Interviewer: A leucine on a helix of Leishmania mexicana cysteine proteinase A sits among the side chains of a 73-residue minibinder.

The target sequence is: APSGVMSVDWRDKGAVTPVKNQGLCGSCWAFSAIGNIEGQWAASGHSLVSLSEQMLVSCDNIDEGCNGGLMDQAMNWIMQSHNGSVFTEASYPYTSGGGTRPPCHDEGEVGAKITGFLSLPHDEERIAEWVEKRGPVAVAVDATTWQLYFGGVVSLCLAWSLNHGVLIVGFNKNAKPPYWIVKNSWGSSWGEKGYIRLAMGSNQCMLKNYPVSATVESPHTPHVPTTTA

The starting binder is: MKTKKQIAKEKEYLTLEALEKAYNSVKEKGISDELAEKFKIVIDLQKNGDFSEKYKKEYEKLKEVYNKVFVKN

What surrounds that leucine?

Designer: Target L148 lies against binder L14, F39, Y59, L62, K63 and Y66. The binder's C-terminal end follows the adjoining target loop, pairing backbones with V153 and S155. Every structure and outcome here is computed, and none has been tested experimentally.

Interviewer: What does K11Y do in the binder's first helix?

Designer: Predicted affinity is about unchanged, so the starting design remains the incumbent. K11 touches target L24 and forms a backbone hydrogen bond to target Q147, whereas tyrosine finds no lasting partner. Those contacts may be dispensable, or offset by new ones from binder M1.

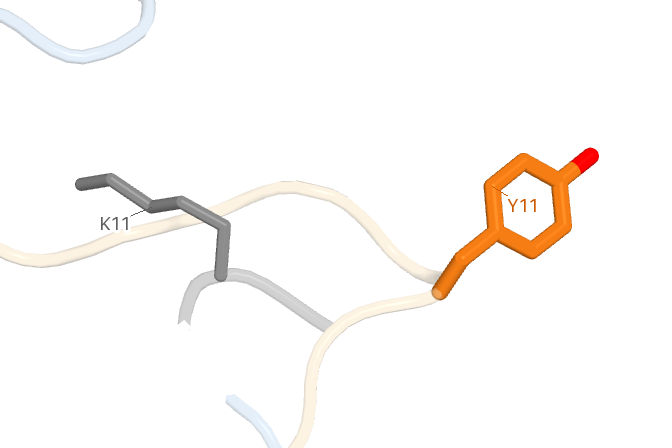
K11Y, with the old binder overlaid on the new pose, the old side chain gray and the new orange; target residues, blue in other close-ups, are too distant to appear. The close-ups each come from a single predicted structure, whose polar contacts are dashed; the text goes by what most predictions agree on, which may be fewer bonds.

Interviewer: And L14T, in the following loop?

Designer: Predicted affinity falls. Leucine rests against target Q147 and L148, while threonine only grazes them, and the binder's first helix loses contact with target L24. The shorter, more polar side chain probably covers this patch less well.

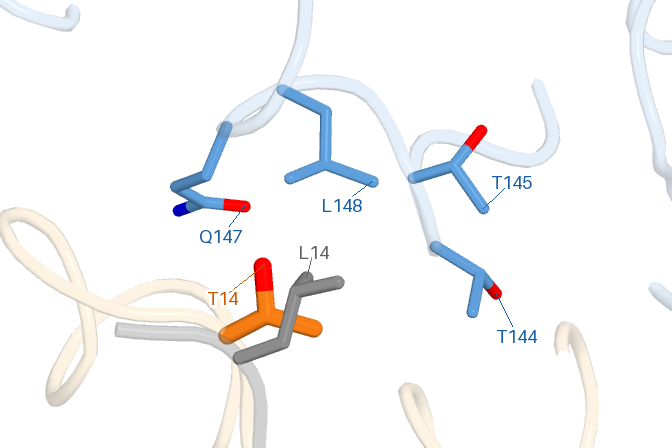
L14T with target T144, T145, Q147 and L148.

Interviewer: How does K21Y fare in the second helix?

Designer: It brings a large predicted loss. K21 lies against target W160, and lysine's long chain and positive charge generally suit an aromatic face. The candidate has no reliable modelled placement, so the contacts cannot tell us why tyrosine does so poorly.

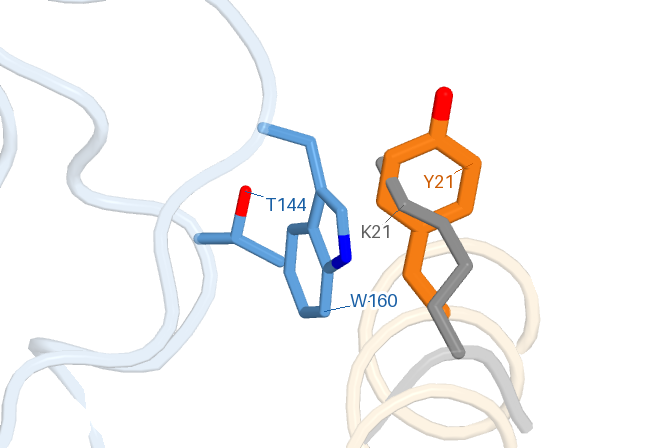
K21Y with target T144 and W160.

Interviewer: What about A18V, on the same helix?

Designer: It is expected to reduce affinity. Valine presses against target T144, which alanine only brushes, but binder I7 and K11 lose their target contacts. The added bulk may shift the binder enough to lift its first helix away.

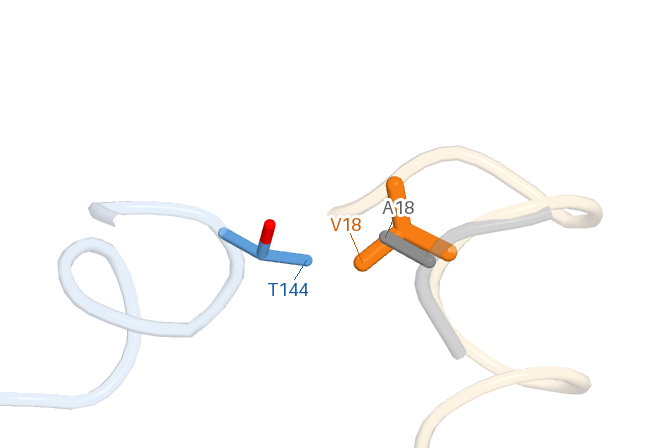
A18V beside target T144.

Interviewer: What happens with F70M, in the fourth helix?

Designer: Predicted affinity rises sharply, and this candidate becomes the incumbent. Methionine keeps phenylalanine's contacts with target L156 and L158 and its backbone pairing with S155, while adding a backbone hydrogen bond with L156. Binder I31 also reaches target L156, and binder V71 meets target Y149. Removing the rigid ring plausibly lets the backbone settle closer to the loop.

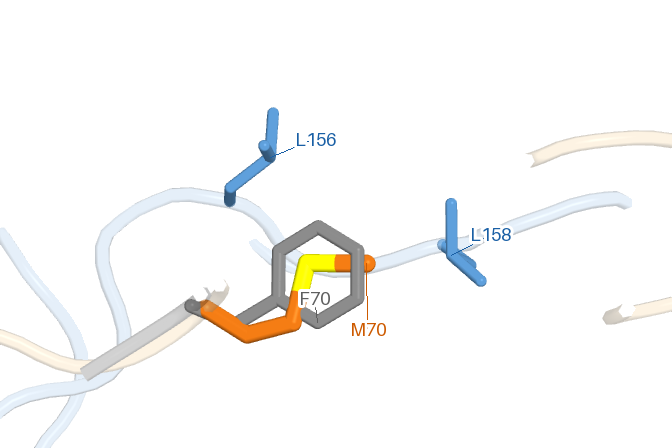
F70M with target L156 and L158.

Interviewer: With M70 in place, what does K63M do?

Designer: It is predicted to destabilize the complex. In the incumbent, lysine touches target L148. Methionine also reaches F150, but binder V71 loses target Y149. That exchange does not clearly explain the result, though it shows that extra hydrophobic contact need not help.

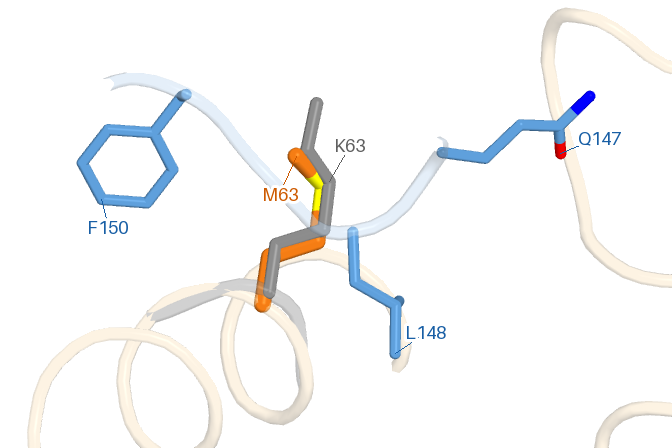
K63M with target Q147, L148 and F150.

Interviewer: And V71T, in the binder's tail?

Designer: That is a predicted gain, carried forward alongside F70M. Threonine touches the same target residues as valine: Y149, G152, V153 and V154. The contacts therefore offer no explanation. Perhaps a similarly shaped side chain bearing a hydroxyl better suits the loop's polar backbone.

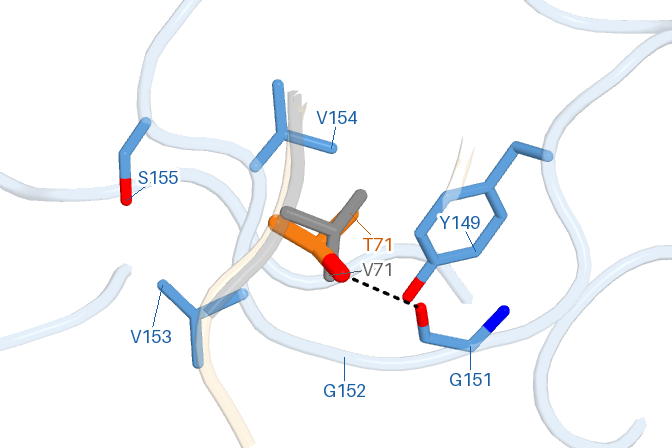
V71T with target Y149 and G151 through S155.

Interviewer: How does Y59W compare, in the fourth helix?

Designer: Predicted affinity holds about level, and Y59 stays. Tryptophan keeps the contact with target L148 and extends to Q147, while binder K11 loses its hydrogen bond to that glutamine. There seems to be room for a larger ring, but no net benefit.

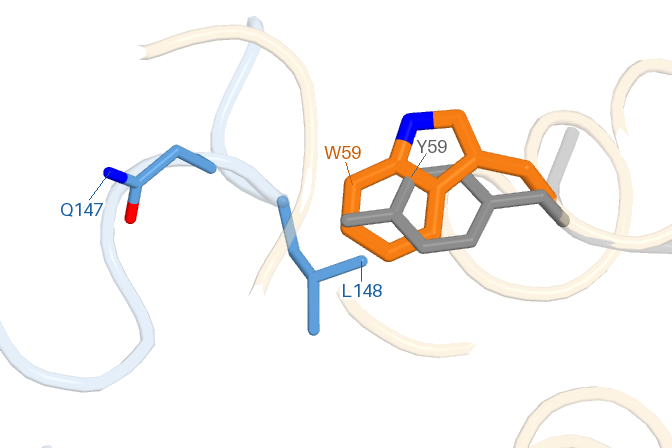
Y59W with target Q147 and L148.

Interviewer: What of I41T, in the third helix?

Designer: There is no appreciable predicted change, so the incumbent stands. Neither side chain makes sustained contact with the target, which probably explains the indifference.

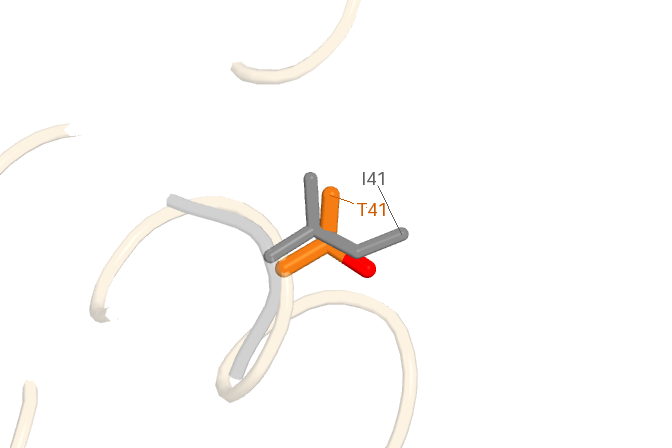
I41T, with no target residue near enough to draw.

Interviewer: Returning to binder position 70, what does M70Y do?

Designer: It is expected to reduce affinity greatly. Tyrosine still touches target L156 and L158, but the backbone hydrogen bond with L156 disappears. Binder N67 and K72 also lose their packing against target Y149 and S155, respectively. Phenylalanine lacks the same hydrogen bond, suggesting that an aromatic ring here hinders backbone pairing.

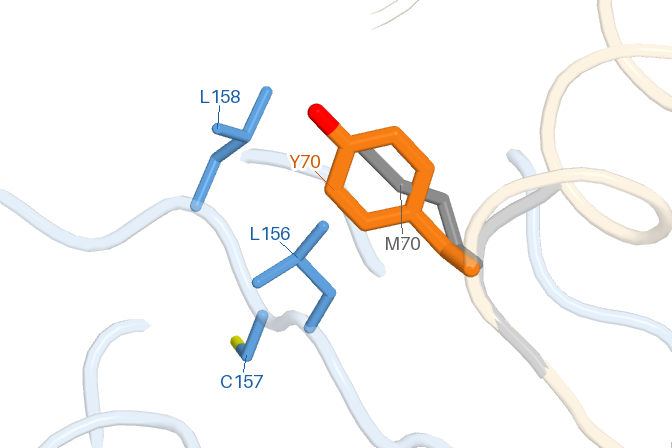
M70Y with target L156, C157 and L158.

Interviewer: And M70I?

Designer: Predicted affinity is much the same, so methionine stays. Isoleucine preserves the packing against target L156 and L158 and the backbone bonds with S155 and L156. Apparently neither sulfur nor an unbranched chain is required.

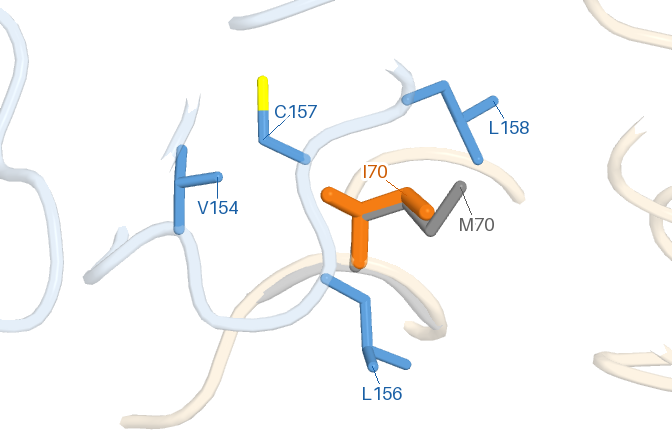
M70I with target V154, L156, C157 and L158.

Interviewer: What comes of Y66H, a helical turn earlier?

Designer: It leaves the predicted stability of the complex about the same and is not kept. Histidine retains target L148 but gives up tyrosine's packing and hydrogen bond with T145. Binder N67 and K72 lose contacts too, while binder N73 gains target G152. Why these losses cost so little is unclear, but the T145 bond appears optional.

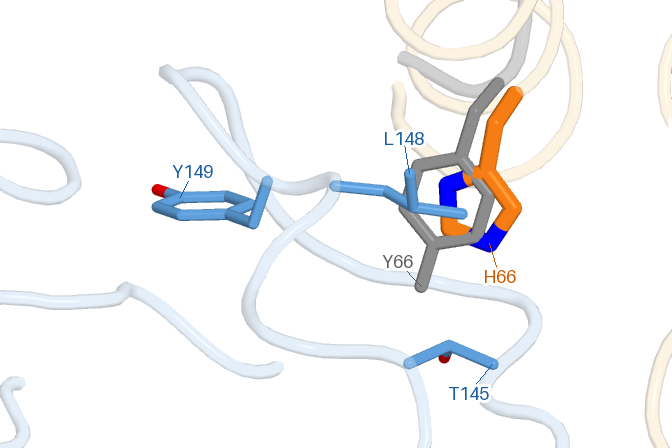
Y66H with target T145, L148 and Y149.

Interviewer: Next door, how does N67M fare?

Designer: The edit gives a predicted loss. Asparagine hydrogen-bonds to the backbone of target L148 and F150. Methionine lies against Y149, F150 and G151 but cannot supply those bonds, and binder T71 loses target Y149. This stretch seems to prefer a polar partner for its backbone over added packing.

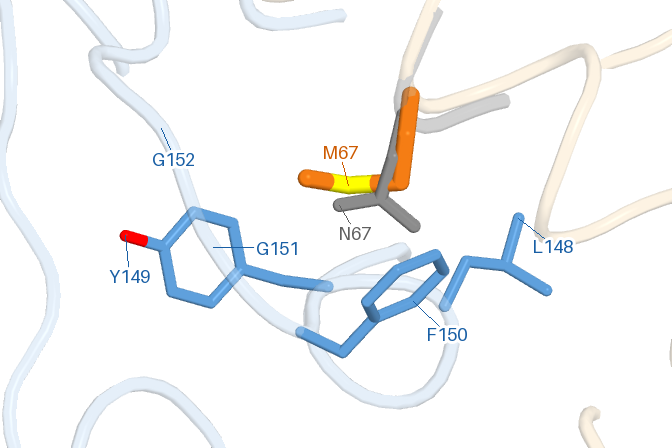
N67M with target L148 through G152.

Interviewer: What does M70L do?

Designer: Expected affinity hardly moves, and the incumbent keeps M70. Leucine also touches target L156 and L158 and pairs backbones with S155 and L156. Methionine, isoleucine and leucine all permit the L156 bond that both aromatics lack, which likely accounts for the split.

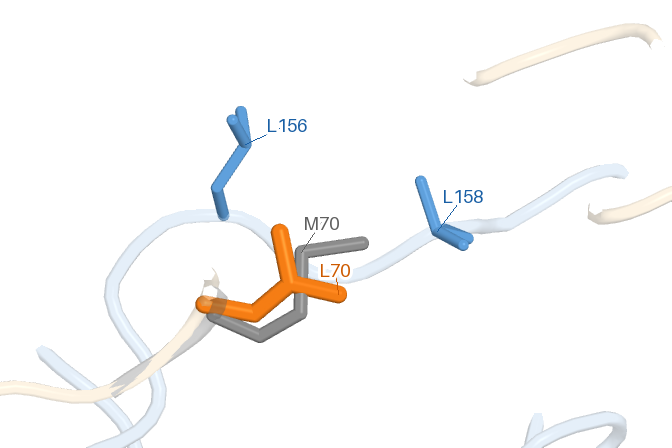
M70L with target L156 and L158.

Interviewer: And E12G, in the loop after the first helix?

Designer: Predicted affinity rises slightly, and the edit is kept. Like glutamate, glycine only skims target Q147. Binder L14 gains contact with target T145, while binder K11 loses its bond to Q147. The effect may be indirect, with a more flexible loop letting L14 settle.

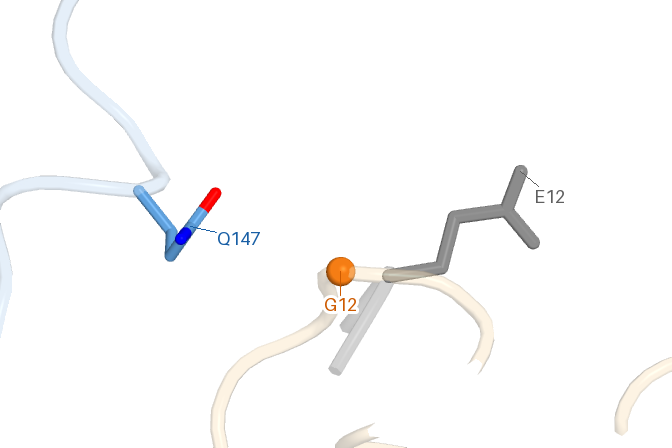
E12G near target Q147.

Interviewer: Which design is best overall?

Designer: F70M+V71T+E12G, a large predicted gain over the start, with a confidently modelled interface.

Its sequence is: MKTKKQIAKEKGYLTLEALEKAYNSVKEKGISDELAEKFKIVIDLQKNGDFSEKYKKEYEKLKEVYNKVMTKN

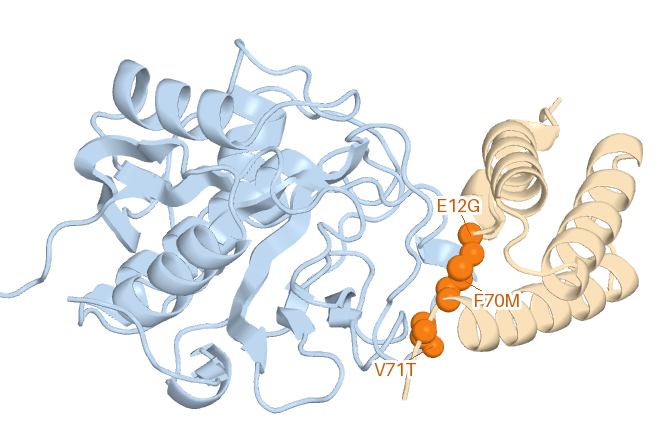
The final complex, with the target pale blue, the binder pale orange and the edited residues of F70M+V71T+E12G as orange spheres.

Interviewer: So what does this target want from a binder?

Designer: The predictions favor enclosing target L148 with binder L14, F39, Y59, L62, K63 and Y66. Leucine is preferred to threonine at 14, while 59 and 66 tolerate the other rings tried. Along the target loop, they favor hydrogen bonds to the backbone, made by the side chain of binder N67 and the backbones of positions 70 and 72. Position 70 does best with a nonaromatic hydrophobic residue, whether methionine, isoleucine or leucine. Threonine is favored at 71, lysine at 21 against target W160, and, slightly, glycine at 12.

On the binder, the predictions argue against phenylalanine or tyrosine at 70, tyrosine at 21, valine in place of the small alanine at 18, and methionine at 63 or 67.